The binder covers a patch of shikimate kinase from Flavobacteriales made up of a helix near the C-terminus, the loop after it and the neighboring strands. Aromatic side chains lie along the middle of this surface, with charged and polar ones around them.

Target sequence: MKIFLTGYMGSGKSVVGEKLAKNLNYKYVDLDDQIEVIEGKNINDIFEDRGELYFRKLEAQILDDILENNSDMVISLGGGTPCYGDNFDRICAQKDAKTIYLKASIQTLTERLFLEKVHRPVISHLETREALEEFIRKHLFERAYYYSQSDITVNVDEKEPEFIVDQIIEKL

The starting design is a minibinder of 68 residues that meets the target with two helices.

Starting sequence: QDYYYEHEDDFEELLRAFRIFIRFAEKFEERKDDDGENGEDLEEFFEEELEDFLYFLRKFLEEEERRR

Computed backbone of the complex, before any changes:
Amino acid sequence: MKIFLTGYMGSGKSVVGEKLAKNLNYKYVDLDDQIEVIEGKNINDIFEDRGELYFRKLEAQILDDILENNSDMVISLGGGTPCYGDNFDRICAQKDAKTIYLKASIQTLTERLFLEKVHRPVISHLETREALEEFIRKHLFERAYYYSQSDITVNVDEKEPEFIVDQIIEKL
Amino acid sequence: QDYYYEHEDDFEELLRAFRIFIRFAEKFEERKDDDGENGEDLEEFFEEELEDFLYFLRKFLEEEERRR
Repeated sequence: MKIFLTGYMGSGKSVVGEKLAKNLNYKYVDLDDQIEVIEGKNINDIFEDRGELYFRKLEAQILDDILENNSDMVISLGGGTPCYGDNFDRICAQKDAKTIYLKASIQTLTERLFLEKVHRPVISHLETREALEEFIRKHLFERAYYYSQSDITVNVDEKEPEFIVDQIIEKL
Repeated sequence: QDYYYEHEDDFEELLRAFRIFIRFAEKFEERKDDDGENGEDLEEFFEEELEDFLYFLRKFLEEEERRR
């Protein structure tokens, strides 16, 4: 079985994904990390050097490789991965796949990302908490259509990762 | 990528937001009778999306009033 974690940046996909994979004795894969390994560059450099169309094509190819793999896996998707091309449709068409939306409130996302924004170029220029909240609200509004179509939704607000993992396993 | 598009004005942004909301509302109508364990989550998603759309609409109307 393949378990795909979806959600906005700052929702805890990596922490939850790693713990979930450990509890299930599944392999863990972060899709963005796989792209960076294959290209030998970080995501931002790939965008600058090759552009978004190249990145999205590479993303889709690596997703295909994951879907063709017969191993049991937990996969954390990039925040934009479900929103582009037919990626989400291809994941949902798999008989042996589950999608999980790690849902965080605007407040939770703003608080987490304000502490982390220096490491995230998409939001690093947003100087105030209010500007960051406005950006997140607009950006998530455009993406929530995709996340909300996940098989399972788990709210992450004010919950420990272990509790979130237990909720996921209960719903599998 | 900081760039300005003149055709992405306030009205075009509102129309895009409205189309997103309508697409979401259509999915809600298709799935509201799927009462599995995600039924309450679906209602919550719809309410949140509606609140955000109304927020964007209110900002647009406020901006239009300032232009009068």

Every complex described here is a model, and both the structures and the binding outcomes drawn from them are predictions, not measurements.

At the start, binder residues A17, I20, F53 and F56 gather around target F141, while binder R23, F24 and K27 lie against target Y145. Salt bridges to the target's K103, E134, R137, K138 and E142 ring this center. Each mutant is made from the working design, the best one so far, and is compared with it.

## Mutant 1: E13D

Replacing E with D at position 13, in binder helix 1, is predicted to destabilize the complex. E13 forms a salt bridge with target K138. Aspartate keeps the charge but is a methylene shorter, so it may not reach the lysine as well. The mutant cannot be placed reliably on the target, which leaves this an inference. E13 stays.

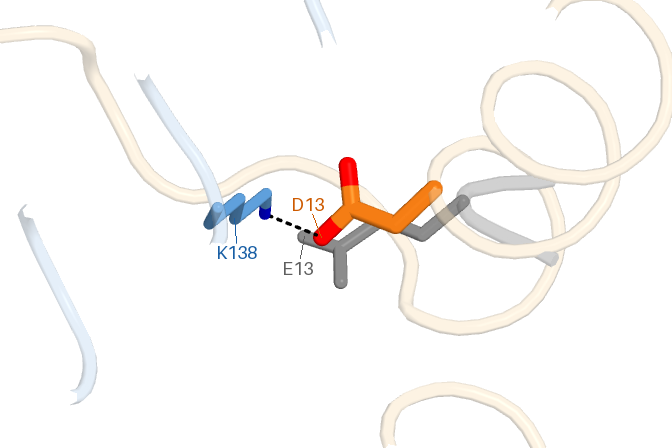
The E to D replacement at binder position 13, with the old side chain in gray, the new one in orange and target K138 in blue. In every panel, a dashed line is a polar contact in that particular model; the text goes by what most predictions agree on, which may be fewer bonds.

## Mutant 2: K59E

For K to E at position 59, in helix 2, the predicted effect is negative. The lysine pairs with target E134, and a glutamate would set like charges side by side. Repulsion is a plausible cause, though the model gives no dependable picture of the new contacts. The replacement is dropped.

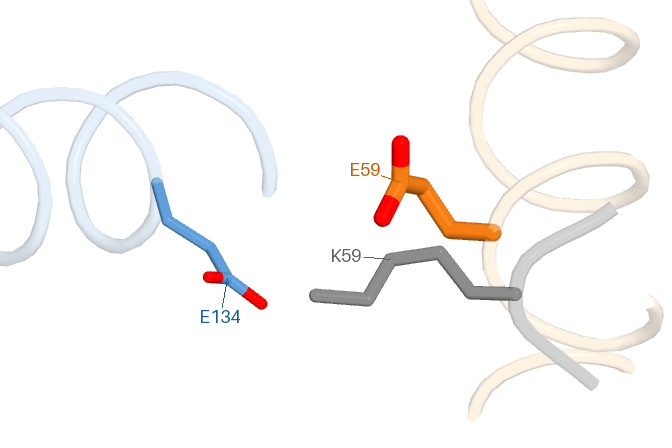
K to E at binder position 59, beside target E134.

## Mutant 3: F21Y

The mutant with F to Y at position 21 comes out behind in the prediction. F21, in helix 1, only grazes target F141. The added hydroxyl may be hard to accommodate beside a nonpolar cluster without a hydrogen-bond partner, but the mutant's placement is too uncertain to confirm that. F21 is retained.

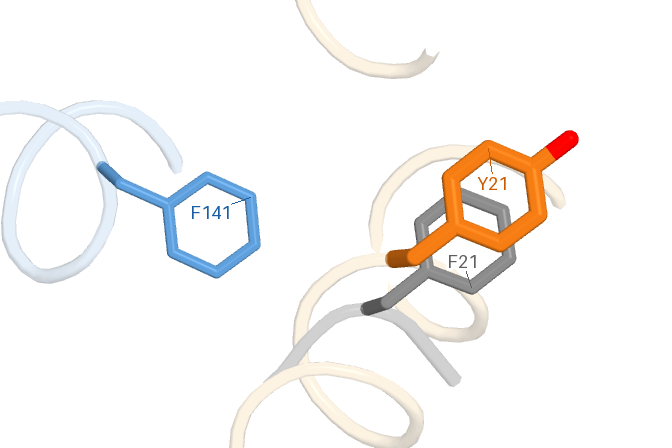
F to Y at binder position 21, near target F141.

## Mutant 4: K59M

The calculation disfavors K to M at position 59. Methionine is long and flexible like lysine, but has no charge to offer target E134, and no trustworthy bound arrangement emerges. Since a neutral and an acidic replacement both lose, the missing positive charge explains the pair better than repulsion alone. The working design keeps K59.

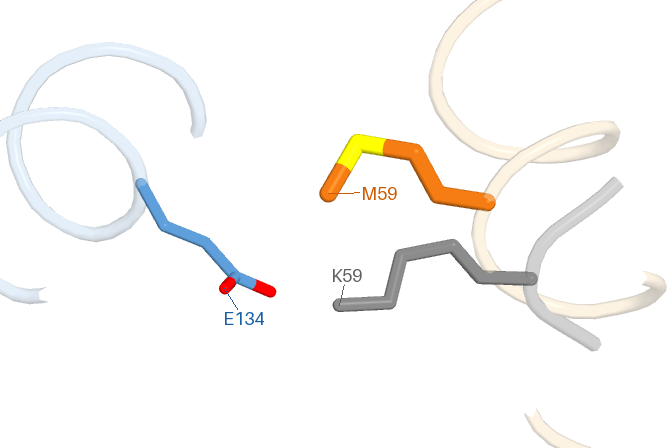
K to M at binder position 59, with target E134.

## Mutant 5: R23Q

With R to Q at position 23, in helix 1, the prediction is essentially unchanged. R23 rests against the ring of target Y145. Glutamine could perhaps supply similar packing without the charge, although the model does not settle where it sits. With no gain, the starting sequence remains the working design.

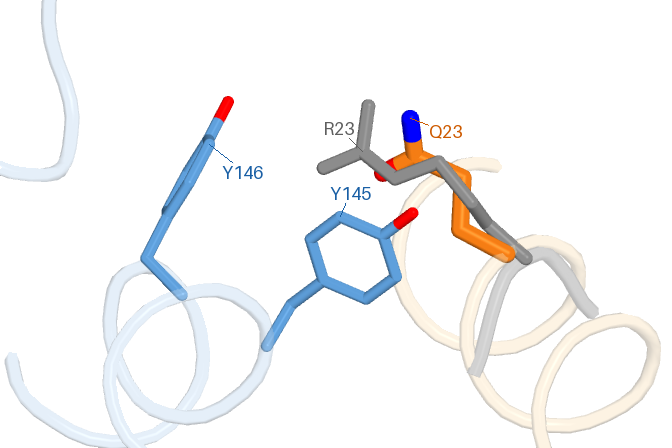
R to Q at binder position 23, with target Y145 and Y146.

## Mutant 6: F53A

F to A at position 53, in helix 2, is predicted to destabilize the complex. F53 packs against target F141 at the center of the interface. Cutting the side chain back to a methyl group probably leaves a hollow there, though the mutant's own contacts are unresolved. It is not carried forward.

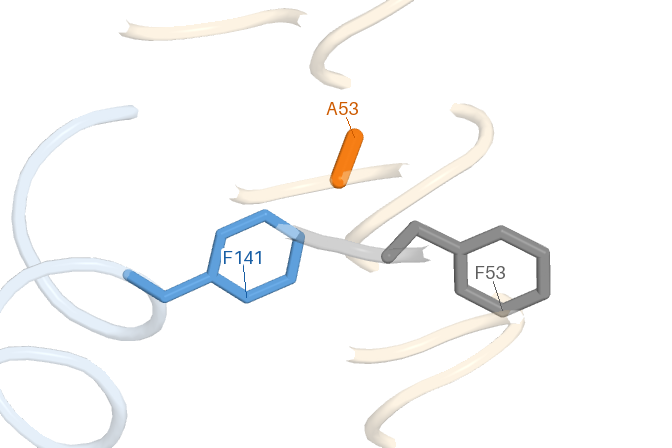
F to A at binder position 53, next to target F141.

## Mutant 7: F53H

The predicted effect of F to H at position 53 is negative. Histidine still offers target F141 a flat ring, but a smaller and more polar one, and the mutant has no well-defined position on the target. Together with the alanine result, this suggests a need for both bulk and hydrophobicity. F53 stays.

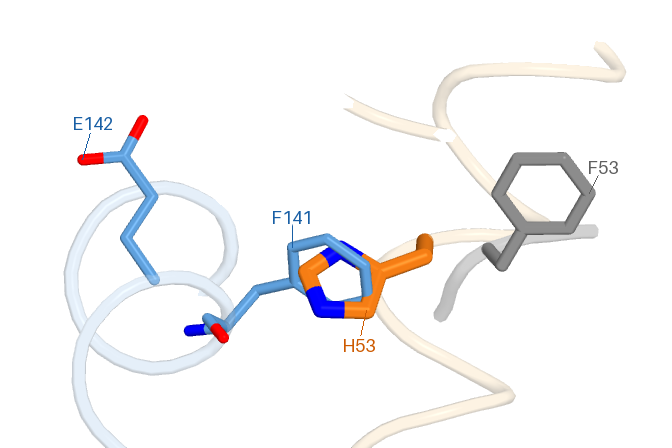
F to H at binder position 53, with the mutant laid onto the earlier design's pose beside target F141 and E142.

## Mutant 8: E13Q

E to Q at position 13 is disfavored by the calculation. Glutamine has the reach of glutamate but cannot form the salt bridge with target K138. Its contacts are not reliably modeled, yet the aspartate and glutamine results together suggest that neither charge nor length suffices alone. The glutamate is kept.

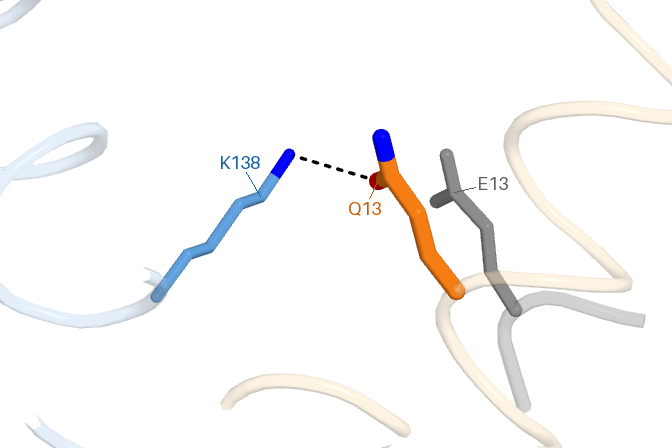
E to Q at binder position 13, beside target K138.

## Mutant 9: F24L and E44Q

Combining F to L at position 24 with E to Q at position 44 gives a mutant that comes out behind in the prediction. F24, in helix 1, lies against target Y145 and S148, and E44, in helix 2, pairs with target K103. Lost aromatic surface, lost charge or both could be responsible. The replacements are not tested separately, the new geometry is uncertain, and neither is kept.

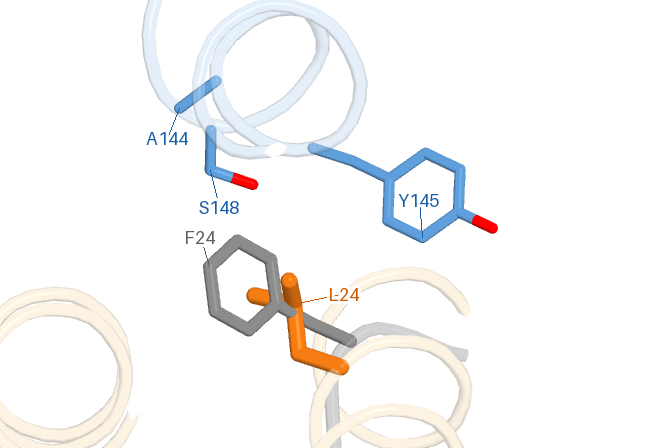
F to L at binder position 24, with target A144, Y145 and S148.

## Mutant 10: F56Y

Changing F to Y at position 56, in helix 2, is predicted to destabilize the complex. F56 nestles against target R137, K138 and F141. The hydrocarbon stems of arginine and lysine can line a nonpolar pocket, which may have no room for a hydroxyl. The model cannot locate the tyrosine with confidence, and F56 remains.

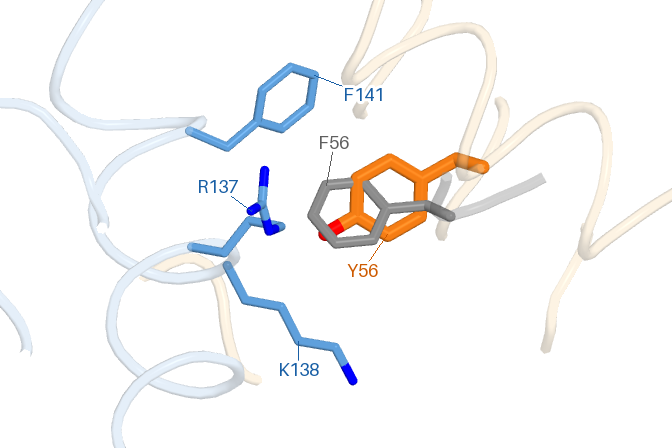
F to Y at binder position 56, among target R137, K138 and F141.

## Mutant 11: N38K

N to K at position 38, in helix 2, comes out ahead in the prediction. N38 only brushes D151 in the target's loop, and K38 makes similarly light contact with S150 and D151. Elsewhere, binder R31 loses its hydrogen bond to the backbone of target S148. These contacts do not explain the gain, though a positive charge near D151 may add electrostatic attraction. This mutant becomes the working design.

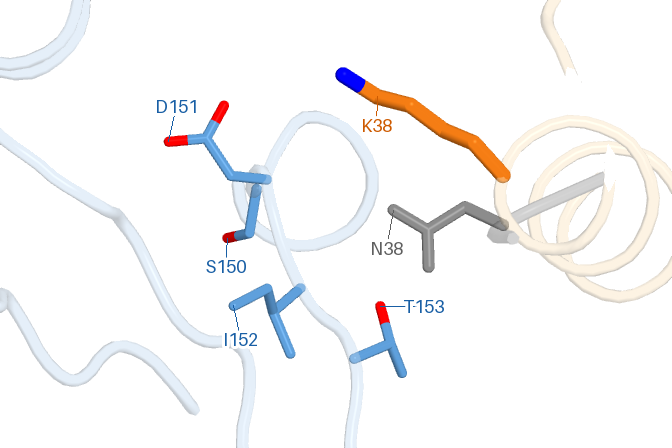
N to K at binder position 38, with target S150, D151, I152 and T153.

## Mutant 12: I20W

The calculation strongly disfavors I to W at position 20. I20 extends from helix 1 onto target F141 and E142, in the middle of the interface. The much larger indole probably cannot fit without pushing the partners apart, which would be consistent with the lack of a convincing bound model. The working design keeps I20.

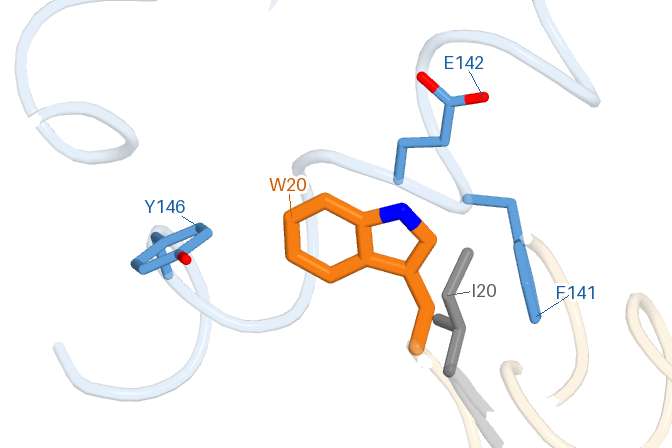
I to W at binder position 20, with target F141, E142 and Y146.

## Mutant 13: E48K

For E to K at position 48, in helix 2, the predicted effect is large and negative. E48 forms a salt bridge with target K103. Reversing the charge would remove that attraction and bring lysine up against lysine. That is the likely cause, although the mutant's arrangement on the target is undetermined. E48 stays.

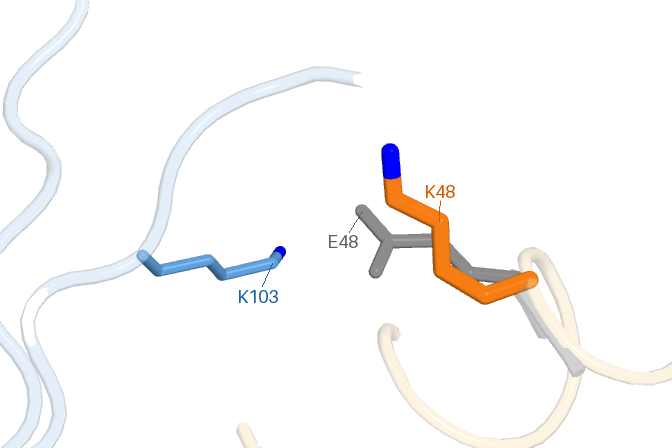
E to K at binder position 48, with the mutant superimposed on the earlier design's pose near target K103.

## Mutant 14: D41R

The mutant carrying D to R at position 41, in helix 2, comes out behind in the prediction. D41 makes only marginal contact with target T153, whereas R41 packs against it and hydrogen-bonds to the backbone of target S150. Meanwhile, the salt bridge between binder E44 and target K103 disappears. The arginine may upset the local charge balance or geometry by more than its new contacts repay. D41 is retained.

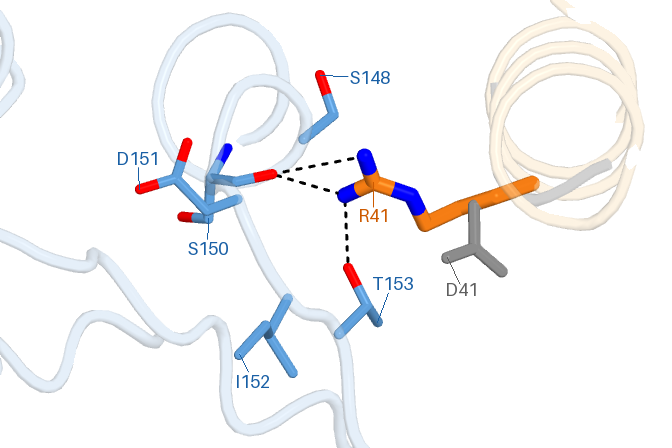
D to R at binder position 41, with target S148, S150, D151, I152 and T153.

## Mutant 15: F21W and F53V

Together, F to W at position 21 and F to V at position 53 are predicted to destabilize the complex severely. Both phenylalanines are near target F141, with F53 packed against it and F21 at the fringe. Extra bulk on one helix apparently does not make up for less on the other. No reliable structure shows the new contacts, and the loss cannot be divided between the replacements. Both are dropped.

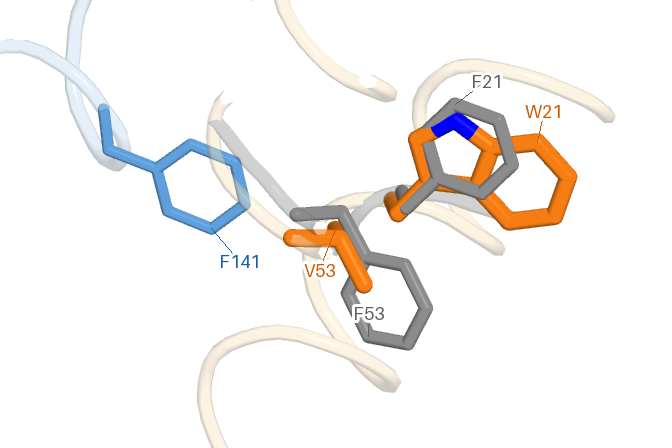
F to V at binder position 53 and F to W at position 21, around target F141.

## Mutant 16: E37T

E to T at position 37, in helix 2, is disfavored by the calculation. E37 just reaches target K171, while T37 makes no lasting contact with the target. So faint a contact is a thin explanation, but the glutamate may contribute a longer-range attraction to the lysine. The working design is unchanged.

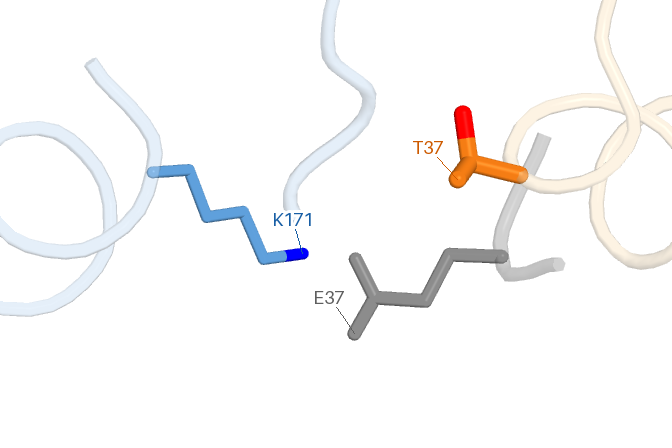
E to T at binder position 37, near target K171.

## Mutant 17: K27L

K to L at position 27, in helix 1, is predicted to stabilize the complex. Leucine lies against target Y145 and Q149, just as lysine does, and nearby binder R31 now packs against Q149 and hydrogen-bonds to it. The lysine seems to serve mainly as a hydrocarbon surface, which leucine can provide without the cost of partly burying a charge. L27 joins K38 in the working design.

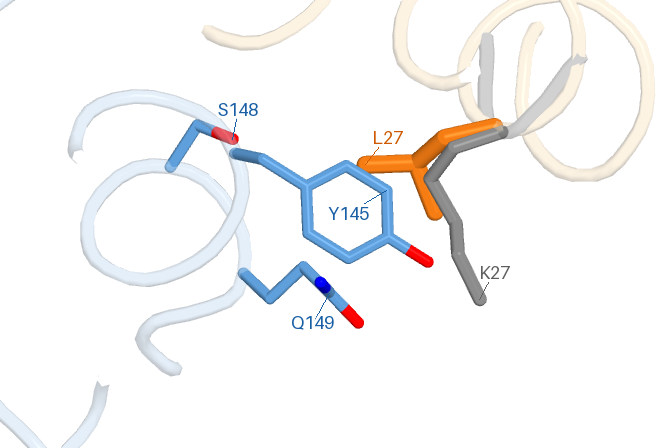
K to L at binder position 27, with target Y145, S148 and Q149.

## Mutant 18: Y55N

With Y to N at position 55, in helix 2, the mutant comes out far behind in the prediction. Y55 hydrogen-bonds to target E134 and packs along E134 and R137. Asparagine can also form hydrogen bonds, but is probably too short to make this one and has no ring to cover the same surface. Its actual contacts are uncertain, and Y55 stays.

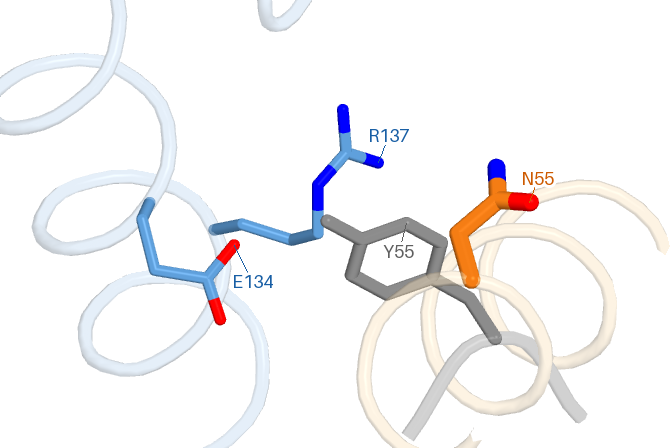
Y to N at binder position 55, beside target E134 and R137.

## Mutant 19: F28Y and F45N

The calculation favors F to Y at position 28 combined with F to N at position 45. Position 28, in helix 1, has no persistent target contact with either side chain. In helix 2, F45 lies against target Y101, K103, S148 and T153, while N45 packs against K103 and S148 and hydrogen-bonds to them. Binder D41 also settles onto target T153, although R31 loses its packing on target Q149 and E44 its salt bridge with target K103.

A small amide may suit this fairly polar patch better than a phenyl ring. Y28 could also act through the binder's own structure, however, so the gain belongs to the pair. Both replacements are carried forward.

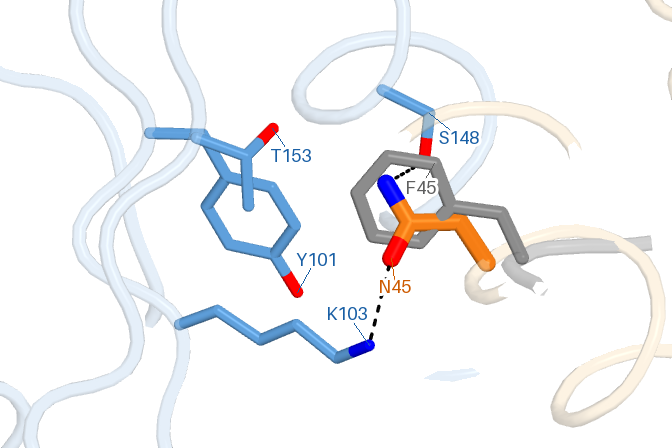
F to N at binder position 45, with target Y101, K103, S148 and T153.

## The resulting design

Mutant 19 is the best design overall and comes out far ahead of the start in the prediction, with a confidently modeled interface. It carries K to L at position 27, F to Y at 28, N to K at 38 and F to N at 45.

Final sequence: QDYYYEHEDDFEELLRAFRIFIRFAELYEERKDDDGEKGEDLEENFEEELEDFLYFLRKFLEEEERRR

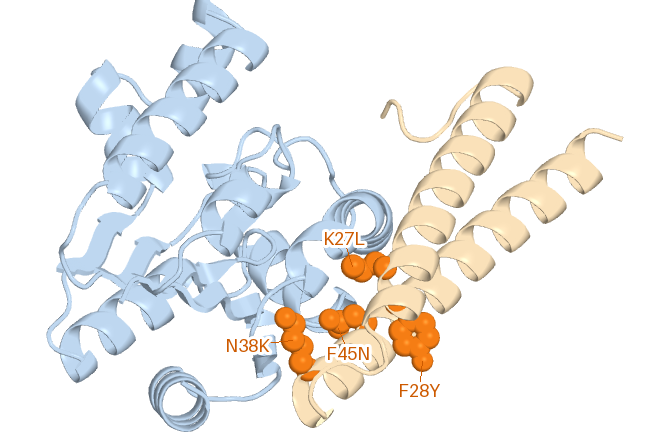
The whole final complex, with the target in pale blue, the binder in pale orange and the side chains that differ from the start as orange spheres.

## What this target wants from a binder

The predictions favor a closely fitted, largely nonpolar center around target F141, built from binder A17, I20, F53 and F56, with F21 at its edge. Every replacement tried in this cluster is disfavored, whether larger, smaller or more polar. Along target Y145, the favored design presents R23, F24 and L27. Leucine is preferred to lysine at 27, while 23 tolerates glutamine, even though R23 hydrogen-bonds to target Y146 in the final model.

Around the center, the calculation favors complementary charges and hydrogen bonds. The clearest cases are glutamate at 48 facing target K103 and tyrosine at 55 against target E134 and R137. The final model also pairs binder K38 with target D151, R16 with target E142 and D52 with target R137, though R16 and D52 are never varied. Glutamate at 13, glutamate at 37 and lysine at 59 outperform their tested replacements, but are not among the final model's steady contacts. Near target K103 and S148, a hydrogen-bonding asparagine at 45 is favored, at least alongside Y28.

The predictions argue most strongly against tryptophan at 20, reversing the charge at 48, trading the ring at 55 for a short amide, and reshaping 21 and 53 together. The predicted gains come from leaving the cluster around target F141 intact and matching side chains to the surface from Y145 to D151 and the adjacent strands.